# Reshaping a nanobody against a Pseudomonas DUF6572 protein

The target, a DUF6572 domain-containing protein from Pseudomonas: MPLDNPGVIDLVSLSPTANEVIVHIVATEPWGEVQLFQLQEKLKGTVAFTADGQLERDYPEATGKQKAIEIRTDFPTSESVEKFISAARKHWCDPEGVRLSVIVQGSHAI

The starting binder, a 121-residue nanobody: QVQLVETGGGLVQPGGSLRLSCAASGFNFKRNDMGWARQVPGKGLEWVSYIRFTRRTYYQDSVKGRFTISRDNAKSTVYLQMNSLKPEDTAVYYCATSYISLRTGELKVSWGQGTQVTVSS

Modelled complex:
Amino acid sequence: MPLDNPGVIDLVSLSPTANEVIVHIVATEPWGEVQLFQLQEKLKGTVAFTADGQLERDYPEATGKQKAIEIRTDFPTSESVEKFISAARKHWCDPEGVRLSVIVQGSHAI
Amino acid sequence: QVQLVETGGGLVQPGGSLRLSCAASGFNFKRNDMGWARQVPGKGLEWVSYIRFTRRTYYQDSVKGRFTISRDNAKSTVYLQMNSLKPEDTAVYYCATSYISLRTGELKVSWGQGTQVTVSS
């Protein structure tokens, strides 16, 4: 399960028409305390990968592009998950110039 | 449990140097911001320097160019190299880490017990 492997980057996508590289975090479980803890650890690792030069070393075509992280979740986020994401955007992502977004998808999206 | 243990404080003459170390445990060190704050006698606690888990660094203006923060993620240790020390640098220096409370979404700070630095003739 993707969140339980915080040292692994789930997916990198490059938009040929936008000047943006998106590093994806995939969440396939209902949100509970375990999943939120796993998201925290995964997101910290993903911000580091995105912001410390490793992304460009692994994907040279990312050089000079705007960087983004997208959380793709199969289940709607809870209030506690949304509070965490807001704080992480403010304190971890924005200072590094990394855009953070959440997309609810799959069979459990409204 | 978060534990932060500072070492390397002491008495030094003006113009001298000290290197503070902070050994950390009980959390994922490489994924946490680390910093140093100080308590000057008769004043409140003030930030001195911090280093993000992305390795970007920040310094208070009064120490910029004299102090250098660094981290060794393999040793779970953050350092503060203090050069050209002045009497106004006399303080208790605290190691710190920040985290986001998963329950409240608030940014929280954990502190060490501190190490005394005294700059005096």

The site lay on the target's helices. The binder's Phe53 in CDR2 and Ile100 and Leu102 in CDR3 covered a largely hydrophobic surface that included the target's Phe37, Phe84 and Trp92. Polar residues from CDR1 and CDR2 reached the target's Glu41, Lys44, His91 and Glu96.

Every structure and effect on binding described here came from computation, not experiment. Numbering is sequential along each chain rather than by an antibody scheme, and all mutations are in the binder.

## Design 1

With Tyr58 to Glu and Arg103 to Leu, the predicted association with the target was stronger than in the starting design. Neither position, in CDR2 and CDR3 respectively, held a steady contact before or after, so the contacts did not explain the gain. This design became the baseline.

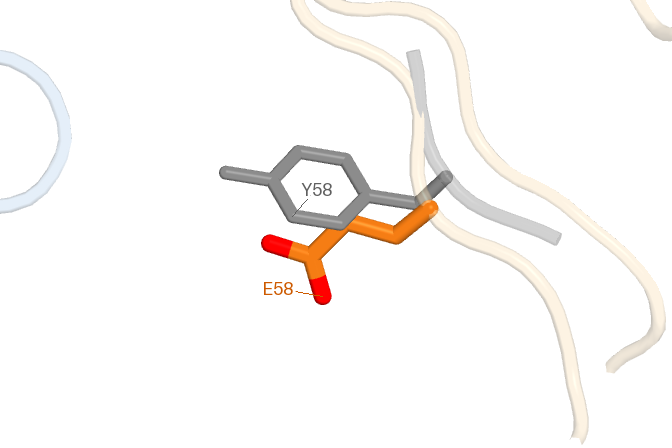
Tyr58 to Glu, with the old side chain gray and the new one orange; target residues, blue in other close-ups, are too distant to appear. In every panel, a dashed line is a polar contact in that particular model; the description keeps to bonds found in a majority of the models.

## Design 2

Once Phe53 to Leu and Ile100 to Val were introduced, the binder was predicted to bind far more loosely. In the baseline, Phe53 lay against the target's Lys44, Val47, Ala48 and Trp92, and Ile100 against its Phe84, Ala87, Ala88 and Trp92. The variant could not be placed reliably. Shrinking both side chains may have left this surface underfilled, and the baseline stood.

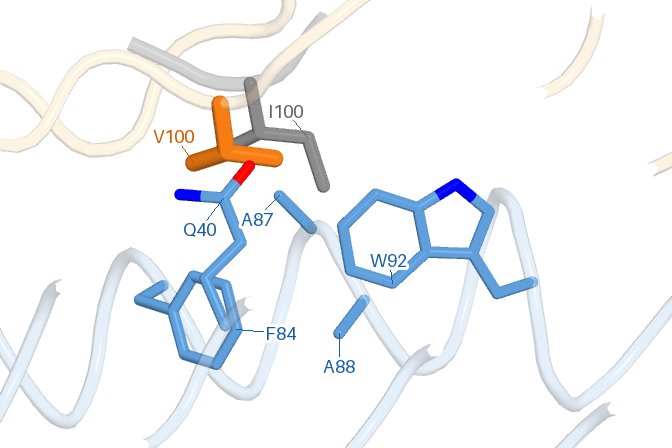
Ile100 to Val, with the target's Gln40, Phe84, Ala87, Ala88 and Trp92.

## Design 3

Assessed for binding, the design with Leu102 to Gly and Leu103 to Pro was computed to hold the target less strongly than the baseline. Leu102 had covered the target's Leu36, Phe37, Gln40 and Phe84. Glycine only grazed the target at Leu36, Gln40 and Ser80, as proline did at Ser80 and Lys83. Lost hydrophobic burial was a likely cause, though proline could also have constrained the loop. Neither mutation was kept.

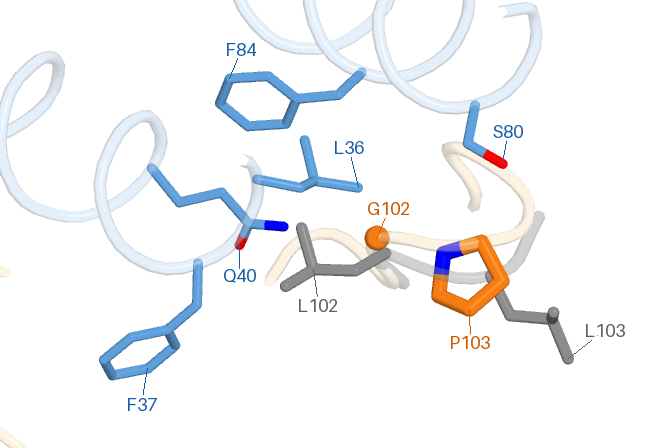
Leu102 to Gly and Leu103 to Pro, with the target's Leu36, Phe37, Gln40, Ser80 and Phe84.

## Design 4

In the model, Arg55 to Gly with Leu107 to Tyr appeared to leave the binder better at binding. Position 55 in CDR2 had no lasting contact either way, while position 107 in CDR3 stayed against the target's His91. An aromatic ring may have suited the histidine better, or glycine may have eased the CDR2 turn. Both entered the baseline.

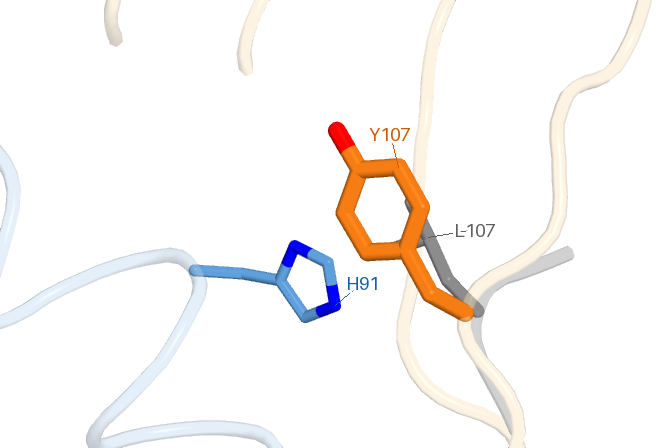
Leu107 to Tyr beside the target's His91.

## Design 5

According to the model, Arg56 to Thr with Tyr107 to Asp probably impaired recognition severely. Thr56 made a hydrogen bond to the target's Glu96 where arginine had provided packing and a salt bridge. Asp107 still touched the target's His91 and hydrogen-bonded to it, but the binder's Arg52 lost its bond to that histidine's backbone. The new bonds apparently did not repay the losses, and both mutations were dropped.

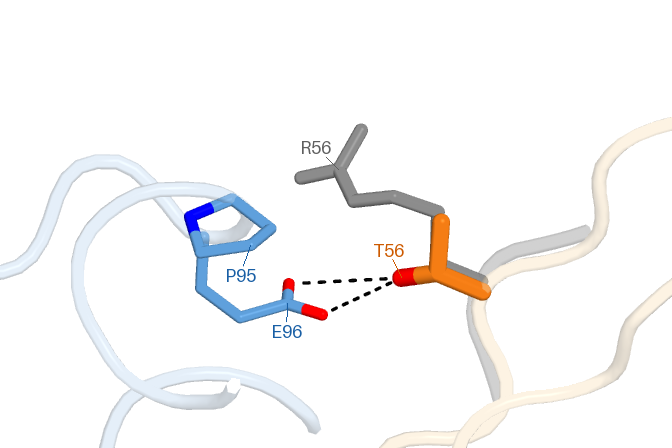
Arg56 to Thr, with the target's Pro95 and Glu96.

## Design 6

With Asn32 to Asp and Thr54 to Asp, the modelled association was far weaker than in the baseline, which was retained. Asn32 had hydrogen-bonded to the target's Lys44, while Thr54 had touched its Val47, Ala51 and Glu96, hydrogen-bonding to the last. No dependable pose emerged, so repulsion between Asp54 and that glutamate was only a plausible explanation.

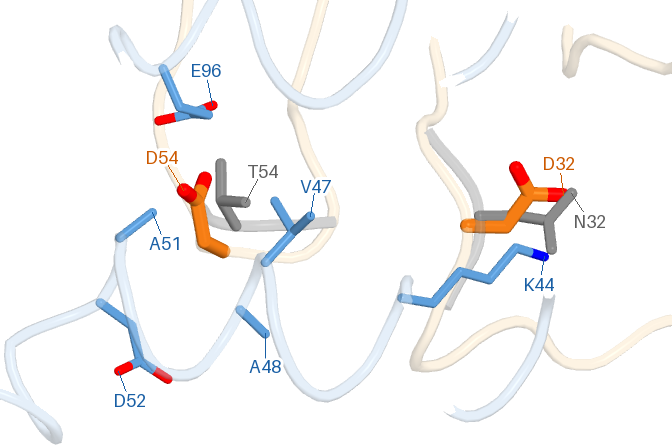
Thr54 to Asp and Asn32 to Asp, overlaid on the earlier pose, with target residues including Lys44, Asp52 and Glu96.

## Design 7

After Arg31 to Tyr and Arg52 to Pro, the binder was expected to hold the target much more loosely. In CDR1, Tyr31 lay against the target's Lys44 and Gly45 but lacked Arg31's backbone hydrogen bond to that lysine. Pro52 gave up arginine's contacts with the target's His91 and Pro95, and may have distorted CDR2, since the binder's Arg56 also stopped packing against target Glu96. The binder's Asn28 gained a hydrogen bond to target Glu41, but the baseline stood.

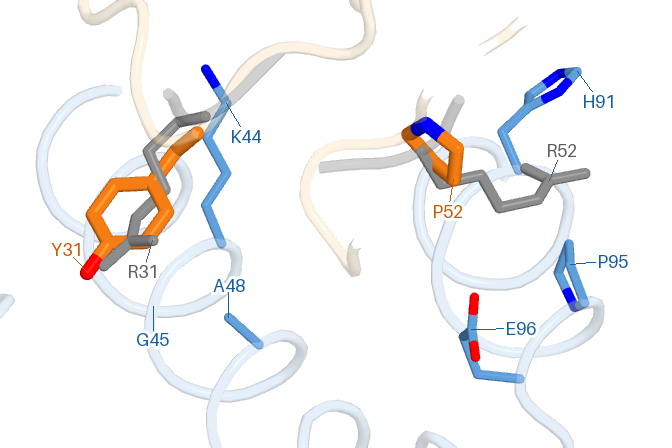
Arg31 to Tyr and Arg52 to Pro, with target residues including Lys44, Gly45, His91 and Pro95.

## Design 8

When binding was computed for Thr57 to Ile with Ser101 to Asp, the design bound more strongly than the baseline. Neither position steadily engaged the target, before or after. Both adjoined contacting residues, so an effect on loop conformation was conceivable, but the contacts offered no explanation. Both were carried forward.

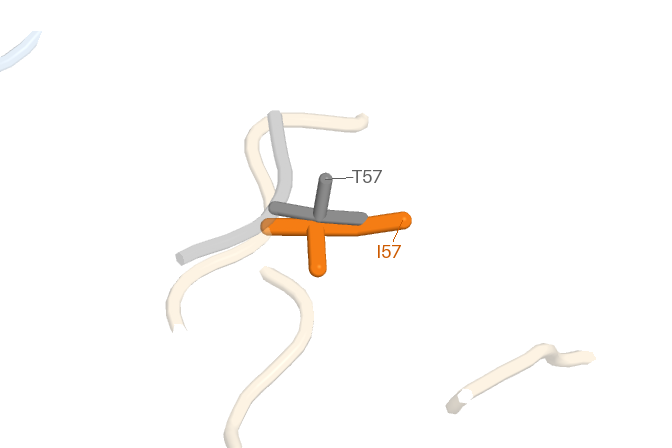
Thr57 to Ile, with no target residue near enough to draw.

## Design 9

In the model, Thr54 to Ser with Arg56 to Lys seemed to leave the binder neither better nor worse at binding. Ser54 kept the hydrogen bond to the target's Glu96 but lost threonine's packing. Lys56 kept a bond to the backbone of target Pro95 but lost the salt bridge to Glu96, which therefore looked dispensable here. The baseline was unchanged.

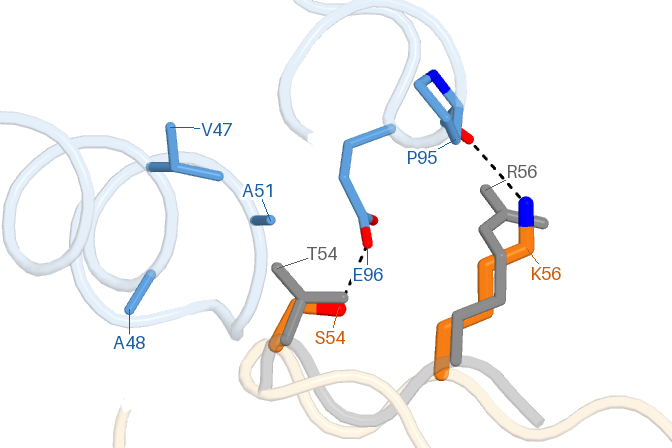
Thr54 to Ser and Arg56 to Lys, with target residues including Ala51, Pro95 and Glu96.

## Design 10

By prediction, Phe53 to Tyr with Leu102 to Asn probably did great harm to recognition. Tyr53 hydrogen-bonded to the backbone of the target's Lys44 but left its Val47 and Ala48. Asn102 bonded to the target's Gln40 but left its Leu36 and Phe84. Further contacts appeared, including a salt bridge from binder Glu106 to target Lys83, yet polar bonds seemed a poor trade for hydrophobic packing. The pair was discarded.

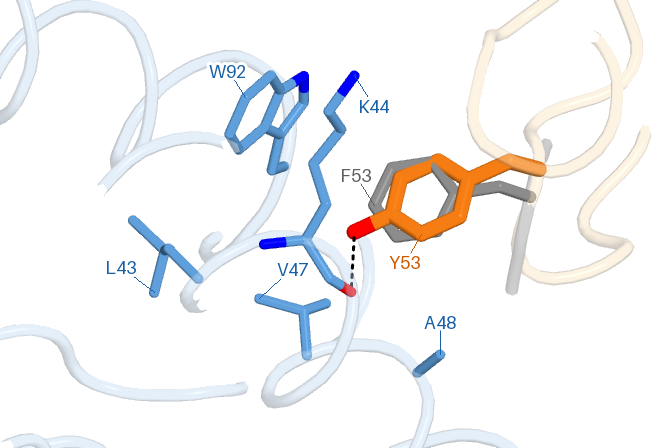
Phe53 to Tyr, with the target's Leu43, Lys44, Val47, Ala48 and Trp92.

## Design 11

In the design with Ile100 to Leu and Tyr107 to Phe, predicted binding was far weaker than in the baseline. Leu100 reached the target's Phe84 and Ala87 but no longer its Ala88 or Trp92, while Phe107 remained against its His91. The binder's Asn32 also lost its bond to target Lys44. Altered branching at position 100 may have mattered, though the missing hydroxyl at 107 could not be excluded. Neither was kept.

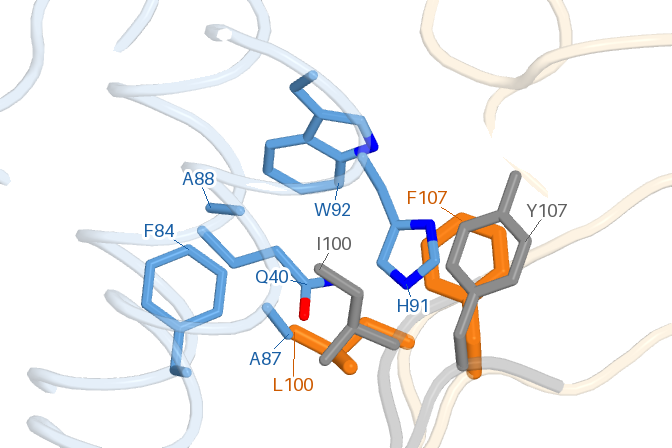
Ile100 to Leu and Tyr107 to Phe, with target residues including Phe84, Ala88, His91 and Trp92.

## Design 12

Once it carried Ile100 to Phe and Leu102 to Glu, the binder was modelled as binding far more loosely. The pose shifted, and Phe100 exchanged the target's Ala88 and Trp92 for Gln40 and Lys83. Glu102 hydrogen-bonded to the target's Gln40 but lost its Phe37 and Phe84. Extra bulk and a charge probably suited this hydrophobic patch poorly, and the baseline stood.

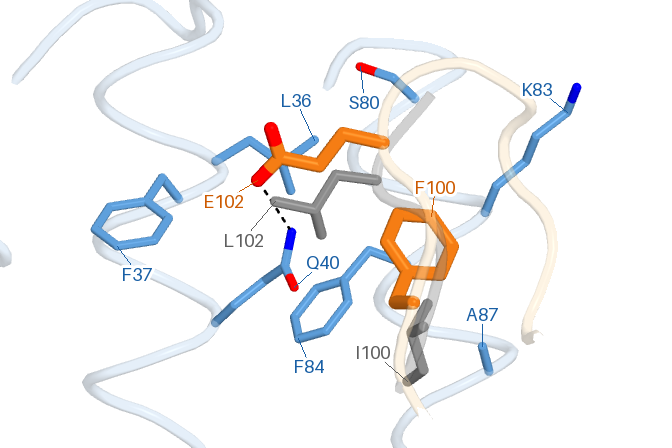
Ile100 to Phe and Leu102 to Glu, with target residues including Phe37, Gln40, Lys83 and Phe84.

## Design 13

Evaluated against the target, the design with Ile100 to Val and Thr104 to Ser was predicted to bind less strongly than the baseline. Val100 kept the target's Phe84, Ala87 and Trp92 but fell short of Ala88. Position 104 only brushed target Lys83 in either form, so the shorter side chain at 100 was the likelier cause. Both were set aside.

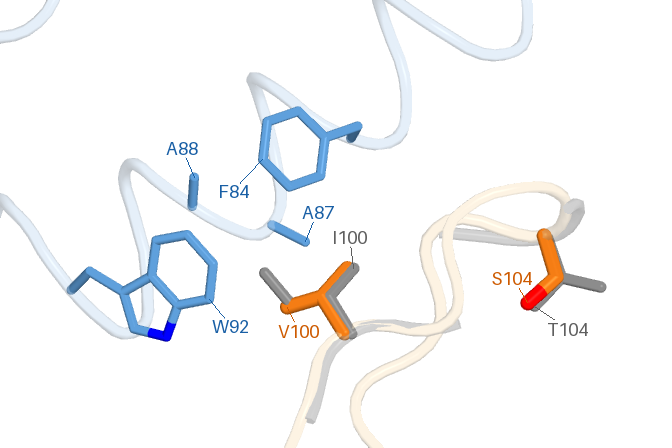
Ile100 to Val and Thr104 to Ser, with the target's Phe84, Ala87, Ala88 and Trp92.

## Design 14

In the model, Phe53 to Gln with Ile100 to His appeared to make the binder much worse at binding. There was no trustworthy pose to inspect, but both hydrophobic partners of the target's Trp92 had become polar, which presumably made them costlier to bury. The baseline remained.

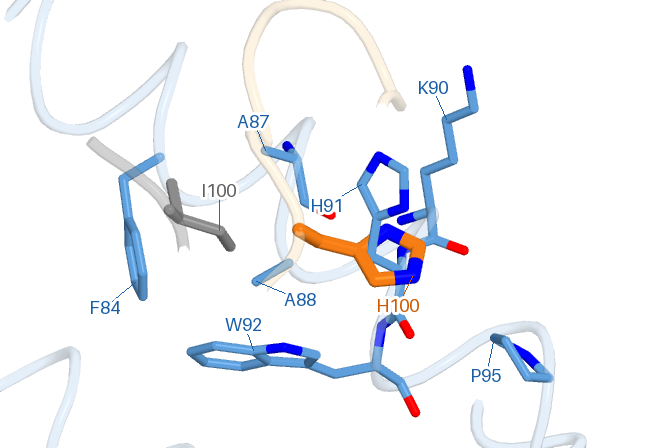
Ile100 to His, overlaid on the earlier pose, with target residues including Phe84, Ala88, His91 and Trp92.

## Design 15

Per the model, Arg52 to Ala with Gly105 to Asp probably impaired recognition. Ala52 no longer reached the target's His91 or Pro95, and Asp105 merely skimmed its Lys83. The pose shifted: the binder's Leu102 moved onto target Ala87 and Ala88, while Ile100 and Asn32 lost contacts. Arg52 may have helped hold the binder in register, though its effect was not isolated. Neither mutation was retained.

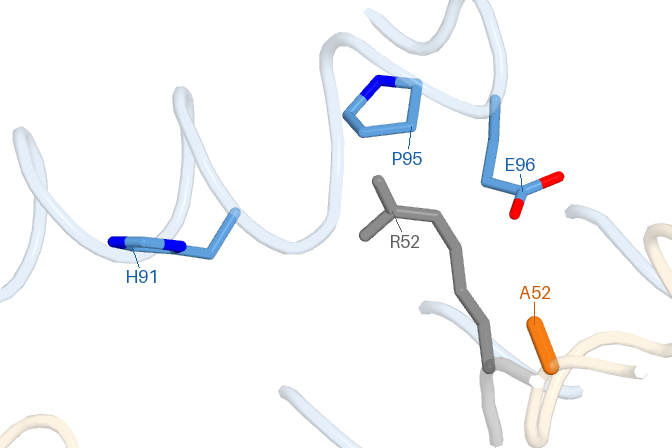
Arg52 to Ala, with the target's His91, Pro95 and Glu96.

## Design 16

With Phe53 to Leu and Ile100 to Leu, the computed association was far weaker than in the baseline. Leu53 lost the target's Val47, and the binder's Asn32 lost its bond to target Lys44. This time Leu100 retained all of isoleucine's partners, so any cost there would have lain in the quality of fit rather than in reach. The baseline stood.

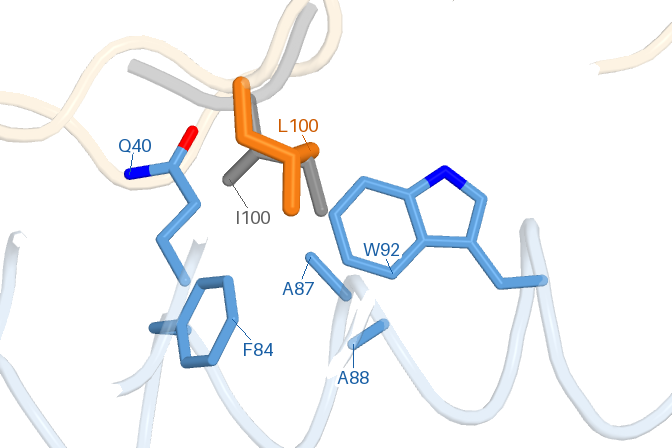
Ile100 to Leu, with the target's Gln40, Phe84, Ala87, Ala88 and Trp92.

## The final design

Design 8 was the best overall: QVQLVETGGGLVQPGGSLRLSCAASGFNFKRNDMGWARQVPGKGLEWVSYIRFTGRIEYQDSVKGRFTISRDNAKSTVYLQMNSLKPEDTAVYYCATSYIDLLTGEYKVSWGQGTQVTVSS

It carried Arg55 to Gly, Thr57 to Ile, Tyr58 to Glu, Ser101 to Asp, Arg103 to Leu and Leu107 to Tyr. Its interface was confidently modelled, and its predicted binding was far better than at the start. Of the mutated positions, only 107 steadily touched the target.

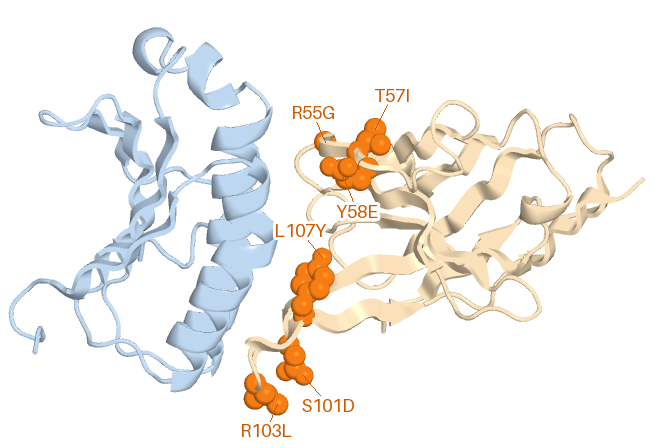
The final complex, with the target pale blue, the binder pale orange and side chains that differ from the start as orange spheres.

## What this target wants

The predictions favored a hydrophobic core on the binder: phenylalanine at 53 and isoleucine at 100 around the target's Trp92, and leucine at 102 against its Leu36, Phe37 and Phe84. Every design that altered this trio fared worse, even with conservative replacements, although mutations always came in pairs.

Around that core, they favored the binder's Asn32 facing target Lys44, and its Arg52 and Tyr107 at target His91. Near the target's Pro95 and Glu96, a small hydroxyl side chain at binder position 54 and a basic one at 56 sufficed. Designs with aspartate at 32 and 54, or at 107, fared badly, and new hydrogen bonds did not make up for lost packing. The predicted gains came from leaving the core intact and varying the residues around it.